A nanobody against dihydrofolate reductase, variant by variant

The target is dihydrofolate reductase from Enterobacterales: MIISLIAALTTNHIIGKKNVIPWYLPIDIKWFKYHTLYKPIIMGRKTFESIGKKPLLNRLNIVLSRNLLNNYNGVFIAENIDEALSLIQDAYEVMVIGGSEIYNVFLPRAQRLYLTYIHNMVEIDGDILFPDYDIREWKSIFNSFYKVREDCFCYLHFSILERY

The starting binder is a nanobody (VHH) of 122 residues: EVQVVESGGGLVQPGGSLRLSCAASGFSLSTGRAIIGWYRQAPGNQHERVALISSGGTAYYPDSVKGRFTISRDNAKNTGYLQMNSLKSEDTAVYYCATFNIRHTGGKRQYWGQGTQVTVSS

The predicted pose of the binder on its target:
């Protein structure tokens, strides 16, 4: 089973601001859907709340939480990482979709990173970061560039990195 | 009709045993590689998970029932089971079966039964 992280981040590795994702990028939403659809997804409680407490359709939604007494509509609640992974051990690939604490825990086990780098966006004051990774440990296997608008110098760099 | 149905609840004395069944119909537990879970709810409480079994047969239990409850599955009969031994008054609740499809099959990923009452009383 391949463990993958998928994230959108600024060039300063900001993935969010306190309780809010500070950008709306429809093409990144399509990229996210394309790479997560029909796969198990793992997220933290705060990430589940940020997407509106509703499961993402056509994906097995796993929320990591020690509180099994909470009623989360249509998601599977796993008490820990080992439980989550053992329940889906026959899956081809699992997508870790955040937040920052969940990325930090899964990064040492990950084989792929699906990263959207957001360039030349208006400076975003954010305090939530994607974990540091050593680029020397990761091989780029896919790169694509997309202008957000024709009259804008903001662009997205879609990258897939694979661990050596 | 696509559903899961619990059976096997009832009244039992402390120290007694019950076996609950969770029969799936209209979909296959094998095809969807379903996880089977047993949950209970006493009046005024939230749901508590009391057992979980993976498609591969790995079982998980909270400390409150570990050693007393055993979850199993029979994929040929499309049915999950909960063997409950050494029952205590604290085990009195409505017990629900739920299935969670790992593999997408075009239907719902999750099915819940209507519940079966278990009452442990002298």
């Amino acid at each position: 089973m391949i463990i993958s992280l998928i994230a959108a981040l600024t060039t300063n590795h900001i993935i969010g601001k306190k309780n809010v994702i500070p950008w709306y990028l429809p093409i990144d939403i399509k990229w996210f859907k394309y790479h997560t659809l029909y796969k198990p997804i793992i997220m933290g409680r705060k990430t589940f709340e940020s997407i509106g407490k509703k499961p993402l359709l056509n994906r097995l939604n796993i929320v990591l939480s020690r509180n099994l007494l909470n009623n989360y509509n249509g998601v599977f609640i796993a008490e820990n990482i080992d439980e989550a992974l053992s329940l889906i051990q026959d899956a081809y690939e699992v997508m870790v979709i955040g937040g920052s604490e969940i990325y930090n825990v899964f990064l040492p086990r990950a084989q792929r990173l699906y990263l959207t780098y957001i360039h030349n966006m208006v400076e975003i004051d954010g305090d939530i970061l994607f974990p540091d990774y050593d680029i020397r440990e990761w091989k780029s296997i896919f790169n694509s560039f997309y202008k957000v608008r024709e009259d804008c110098f903001c662009y997205l760099h879609f990258s897939i990195l694979e661990r050596y | 009709e696509v559903q899961v149905v619990e059976s096997g609840g009832g009244l039992v004395q402390p120290g007694g045993s019950l076996r609950l069944s969770c029969a799936a119909s209209g979909f296959s537990l094998s095809t969807g590689r379903a996880i089977i879970g047993w949950y209970r709810q006493a009046p005024g409480n939230q749901h508590e998970r009391v057992a979980l079994i993976s498609s591969g047969g790995t079982a998980y239990y909270p400390d409150s029932v570990k050693g007393r409850f055993t979850i199993s599955r029979d994929n040929a009969k499309n049915t999950g089971y909960l063997q409950m031994n050494s029952l205590k008054s604290e085990d009195t609740a409505v017990y629900y079966c739920a299935t969670f499809n790992i593999r997408h099959t075009g239907g719902k990923r999750q099915y819940w039964g209507q519940g079966t009452q278990v009452t442990v009383s002298s």

The site combines a helix carrying target E83, S86, L87 and I88, strands carrying L60 and F76, and the surrounding loops, one of which holds D90. It offers a hydrophobic patch with acidic side chains nearby. In the starting design, binder I35, L52, F100, I102 and R109 cover the patch and binder Y60 lies against the helix. Binder R33 and R49 form salt bridges with target D90 and E83, respectively.

Every structure and every change in binding described here comes from computation, not from measurement. Residues are numbered sequentially along each chain, without an antibody numbering scheme. Each variant is built on and compared with the baseline, meaning the best design so far.

Variant 1. The substitution is R33I in CDR1, and its predicted effect is strongly negative. The arginine rests against target D90 and pairs with its charge. Isoleucine is shorter, branched and nonpolar, so it probably makes a poor neighbour for a carboxylate. The variant cannot be placed reliably on the target, which leaves its own contacts unknown. The starting design remains the baseline.

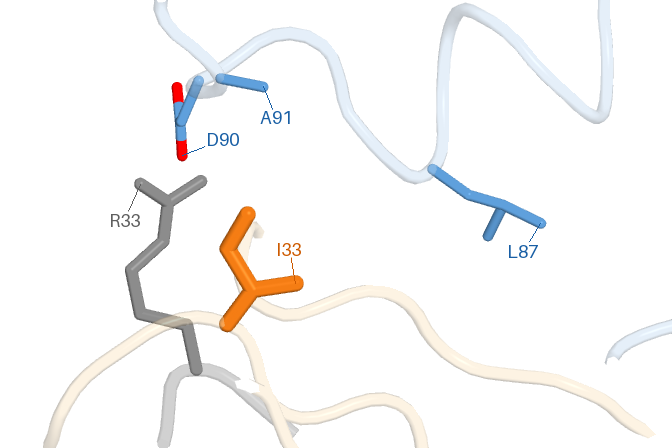
R33I laid onto the earlier design's pose, with the old side chain in gray, the new one in orange and target L87, D90 and A91 in blue. The close-ups each come from a single predicted structure, whose polar contacts are dashed; the discussion ignores those that don't recur across predictions.

Variant 2. With I102T in CDR3, the predicted effect is neutral. Isoleucine touches target L60 and I88, whereas the smaller, more polar threonine reaches only L60. Losing I88 appears to cost little in this setting, but nothing is gained, and the baseline keeps I102.

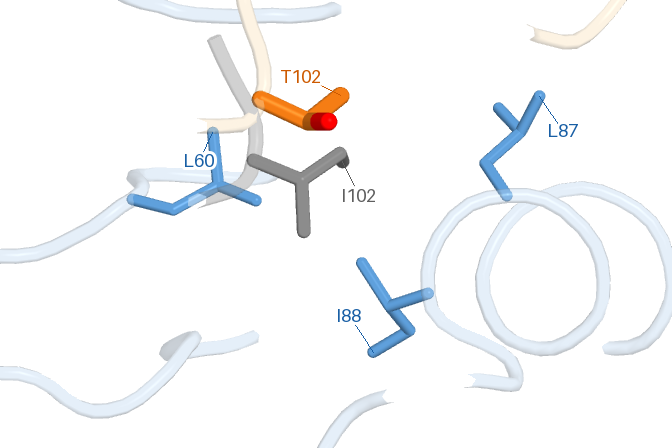
I102T beside target L60, L87 and I88.

Variant 3. At the same position, I102R has a strongly negative predicted effect. No dependable pose emerges, so any explanation rests on the old contacts. Target L60 and I88 are hydrophobic, and a space that accepts compact isoleucine or threonine may have no room for a long, charged side chain. The substitution is dropped.

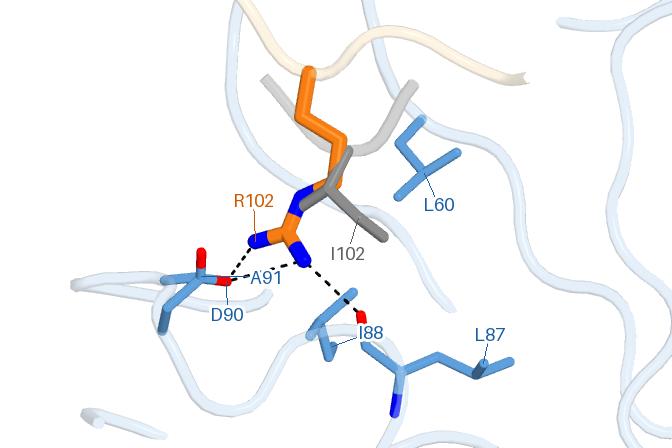
I102R with target L60, L87, I88, D90 and A91.

Variant 4. R33K in CDR1, Y60F in CDR2 and H104Y in CDR3 come together, and their predicted effect is strongly positive. Lysine preserves the salt bridge to target D90, though without arginine's close packing. Phenylalanine stays against target E83 but, having no hydroxyl, gives up the hydrogen bond to target S86. Binder H104 only grazes target N58, and the tyrosine replacing it finds no consistent partner. These contacts do not explain the gain, and no single substitution can take the credit. All three enter the new baseline.

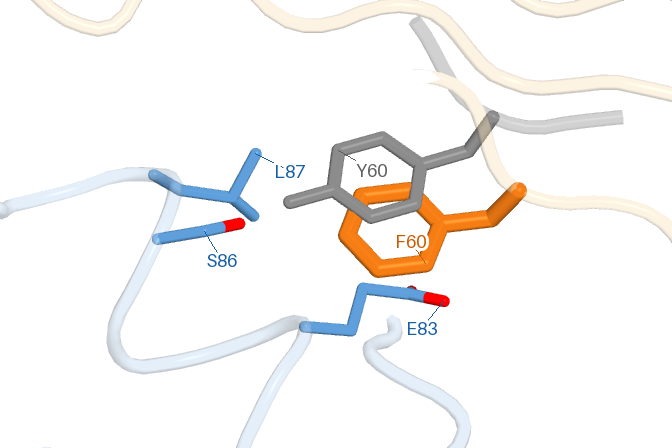
Y60F beside target E83, S86 and L87.

Variant 5. For R109K in CDR3, the predicted effect is negative. Arginine lies against target L60, while lysine sits by target N58 and R59 in a shifted pose. Elsewhere, binder K33 trades its salt bridge with target D90 for simple packing, and binder R49 gains a hydrogen bond to the backbone of target I77. Since the charge is conserved, shape is the likelier cause: arginine's broad, flat end may cover this surface better. R109 stays.

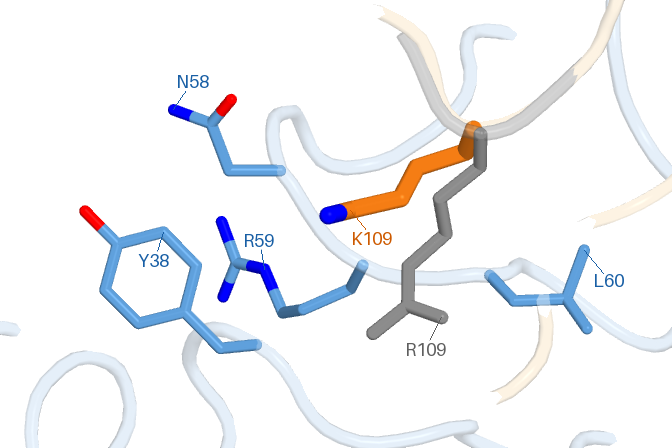
R109K near target Y38, N58, R59 and L60, with the old binder laid onto the new pose.

Variant 6. K108H, also in CDR3, gives a negative predicted effect. The lysine has no stable contact, whereas histidine settles against target G74, V75 and F76. The binder moves, however, and its F100 loses contact with target L60, G74 and V75. The histidine seems to gain its place at the expense of a more useful neighbour, which is why a new contact has to be weighed against the whole interface. The baseline keeps K108.

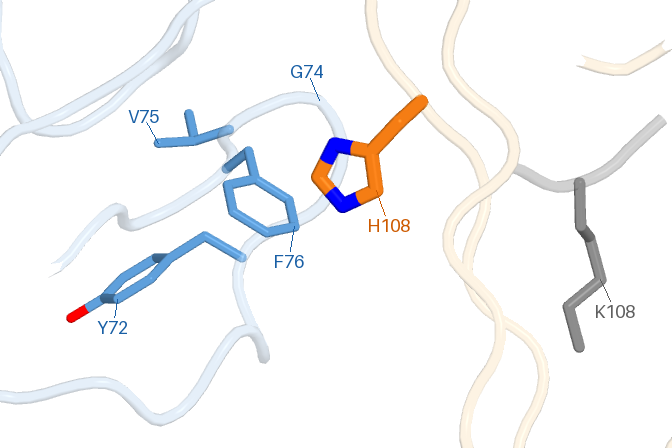
K108H near target Y72, G74, V75 and F76, with the old binder laid onto the new pose.

Variant 7. The predicted effect of I35L in CDR1 is strongly negative. Both side chains touch target F76 and L87, so the partners alone do not account for it. The pose shifts, and salt bridges break between binder K33 and target D90 and between binder R49 and target E79, although other contacts form. Leucine branches farther from the backbone than isoleucine, and that difference may be enough to reseat the binder. I35 is retained.

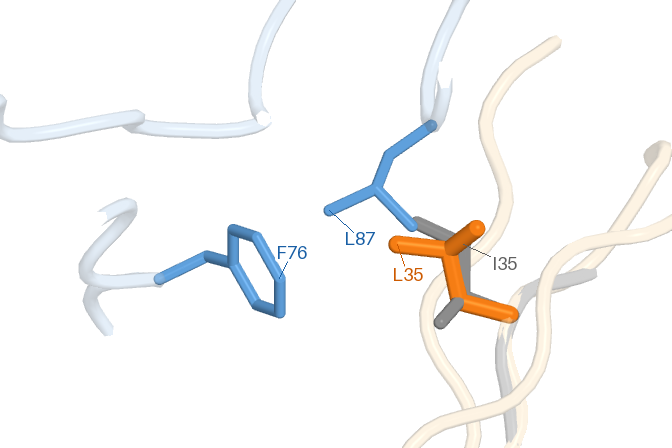
I35L beside target F76 and L87, with the old binder laid onto the new pose.

Variant 8. I35T changes the same residue, with a strongly negative predicted effect. Threonine holds on to target L87 but loses F76, and in the altered pose binder F100 comes away from target L60, G74 and V75. Threonine shares isoleucine's branching and leucine shares its nonpolar bulk, so the two results suggest that position 35 needs both properties. The baseline is unchanged.

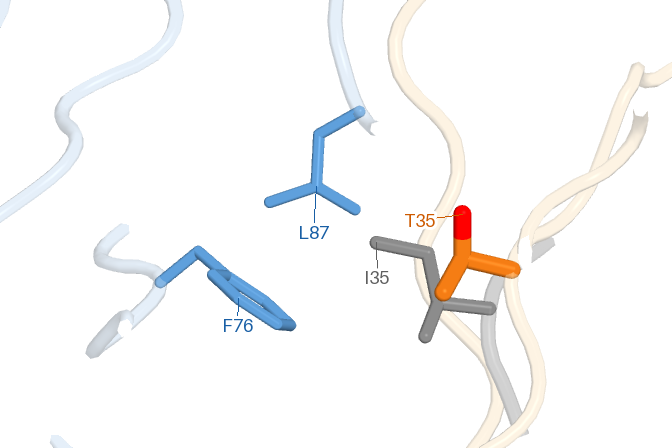
I35T beside target F76 and L87.

Variant 9. N101P puts a proline in CDR3, and the predicted effect is positive. Asparagine makes no lasting contact and proline only brushes target L60, so the benefit is probably indirect. Proline restricts the backbone and may hold the loop in a useful shape. As the pose adjusts, binder S54 meets target L87 and binder S55 hydrogen-bonds to target D90. Binder K33 now leans on D90 without a salt bridge, which suggests that the bridge is dispensable. This variant becomes the baseline.

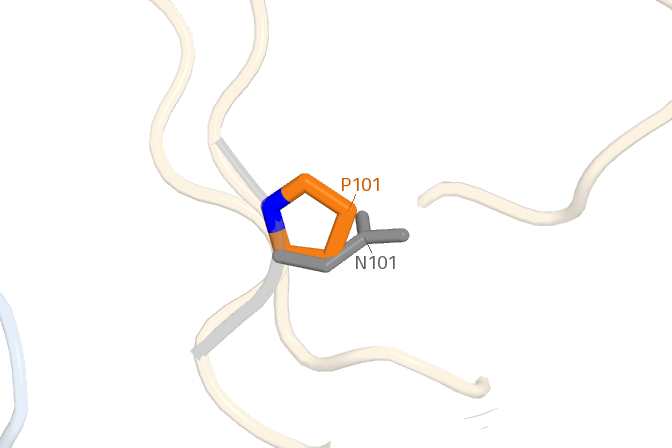
N101P with the old binder laid onto the new pose and no target residue close enough to be drawn.

Variant 10. F60N in CDR2 produces a strongly negative predicted effect. In the baseline the ring lies across target E83, S86 and L87, which asparagine scarcely reaches. Binder R103 also loses its hold on target Y92, and new contacts from binder Y104 do not compensate. A small polar amide apparently cannot replace a broad ring against this helix, so F60 stays.

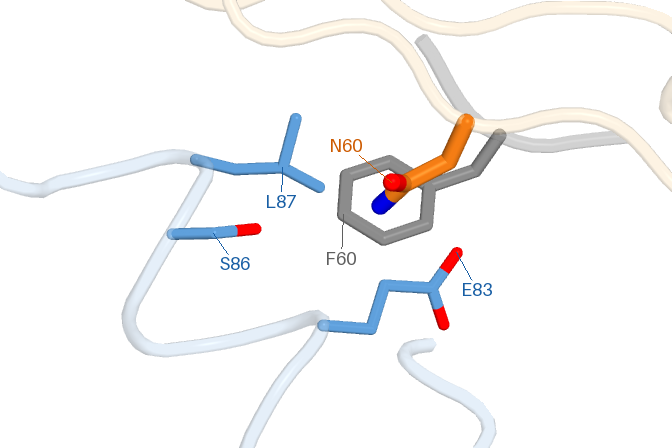
F60N beside target E83, S86 and L87.

Variant 11. L52F, S55D and G56N all alter CDR2, and together their predicted effect is strongly negative. In the baseline, L52 nestles against target F76 and L87, S55 hydrogen-bonds to target D90, and G56 just reaches that same aspartate. The variant has no trustworthy pose. Phenylalanine might crowd the patch, aspartate might repel D90, or losing glycine might strain the loop, but these possibilities cannot be separated. None of the three is kept.

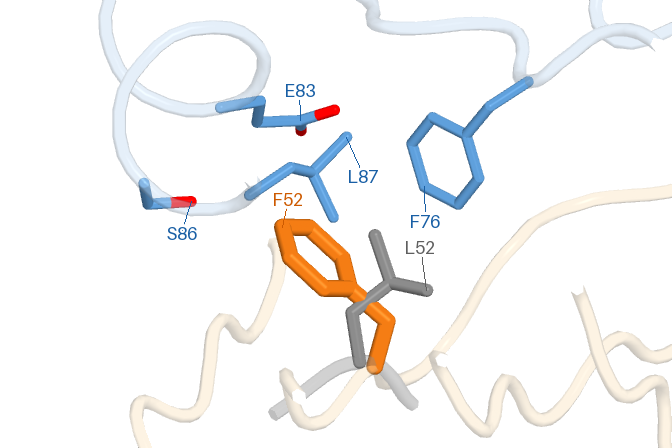
L52F with target F76, E83, S86 and L87.

Variant 12. With R109Y in CDR3, the predicted effect is positive. Tyrosine keeps the contacts that arginine makes in this baseline, with target N58, R59 and L60. It also rests against target Y38 and hydrogen-bonds to that residue's backbone. Read alongside R109K, this suggests that a flat side chain able to hydrogen-bond matters more here than positive charge. Y109 joins the baseline.

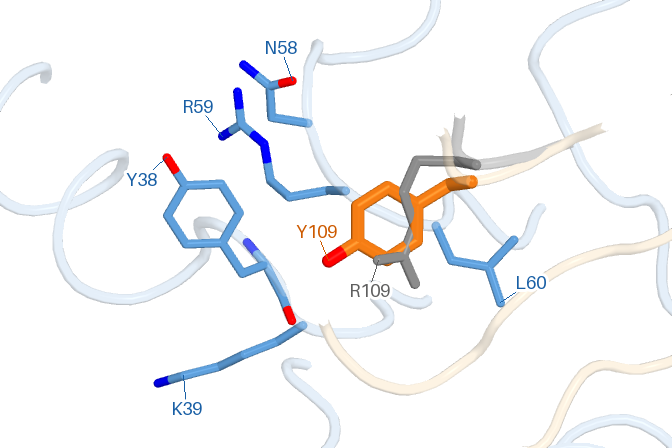
R109Y among target Y38, K39, N58, R59 and L60.

Variant 13. I102T returns on the current baseline, where its predicted effect is negative. Isoleucine now touches target L60, I88, D90 and A91, and threonine retains only I88. A new contact between binder H47 and target N70 does not make up the difference. The same substitution is neutral in variant 2, plausibly because isoleucine is less enclosed there and has less to lose. The baseline keeps I102.

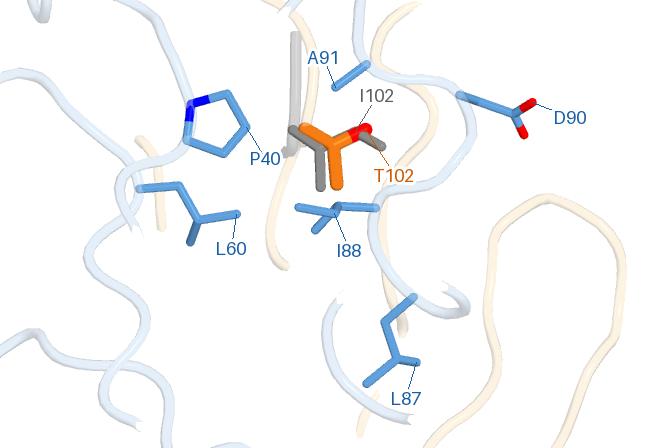
I102T among target P40, L60, L87, I88, D90 and A91.

Variant 14. F60Y restores the starting residue in CDR2, and the predicted effect is neutral. Either ring lies against target E83 and L87, and tyrosine replaces packing against target S86 with a hydrogen bond. Taken with F60N, this points to the ring as the important feature and the hydroxyl as optional. F60 is carried forward.

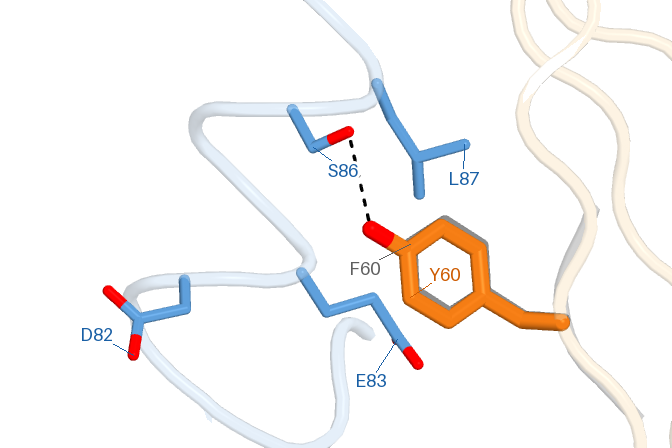
F60Y beside target D82, E83, S86 and L87.

Variant 15. Q110N in CDR3 has essentially no predicted effect. Glutamine touches target G74 and hydrogen-bonds to its backbone, while the shorter asparagine makes only glancing contact. That bond seems to contribute little, perhaps because water can satisfy the same groups. Q110 remains.

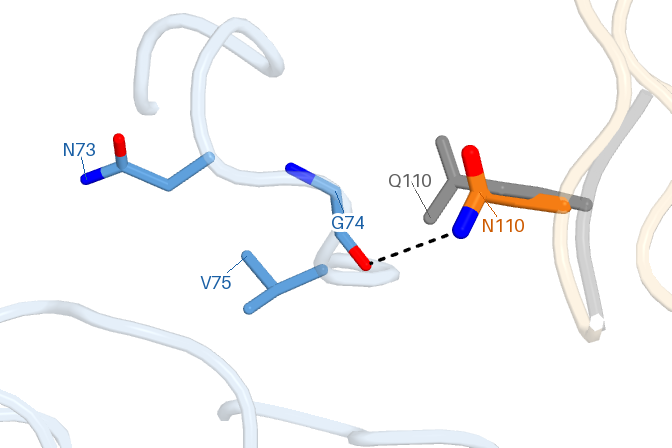
Q110N beside target N73, G74 and V75.

The best design overall is variant 12, which carries R33K, Y60F, N101P, H104Y and R109Y. Relative to the start, their combined predicted effect is strongly positive, and the interface is modelled with confidence.

Its sequence is: EVQVVESGGGLVQPGGSLRLSCAASGFSLSTGKAIIGWYRQAPGNQHERVALISSGGTAFYPDSVKGRFTISRDNAKNTGYLQMNSLKSEDTAVYYCATFPIRYTGGKYQYWGQGTQVTVSS

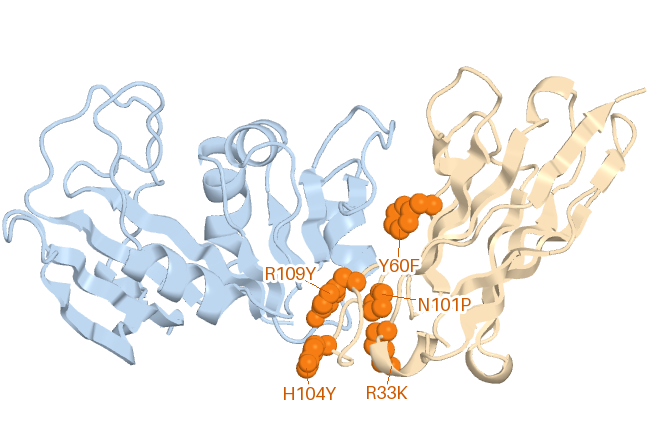
The whole final complex, with the target in pale blue, the binder in pale orange and the side chains that differ from the start as orange spheres.

Against this target, the predictions favor closely fitted nonpolar side chains over the hydrophobic patch. Binder I35 and L52 cover target F76 and L87, binder F100 spans target L60 and F76, and binder I102 fits among target L60, I88, D90 and A91. They also favor phenylalanine or tyrosine at binder position 60 against the helix, tyrosine at 109 reaching target Y38, and proline at 101, probably for loop shape. Around this core, the best model places binder K33, S55 and R103 by target D90 and pairs binder R49 with target E79 and E83, though no variant tests R49, F100 or R103 directly.

The predictions disfavor isoleucine at binder position 33, leucine or threonine at 35, asparagine at 60, histidine at 108, lysine at 109, and the combination of L52F, S55D and G56N. At 102 they disfavor arginine, and threonine too once that position is more fully enclosed. Even a conservative substitution, or one that adds a contact, can lower predicted binding when it disturbs the fit of the residues around it.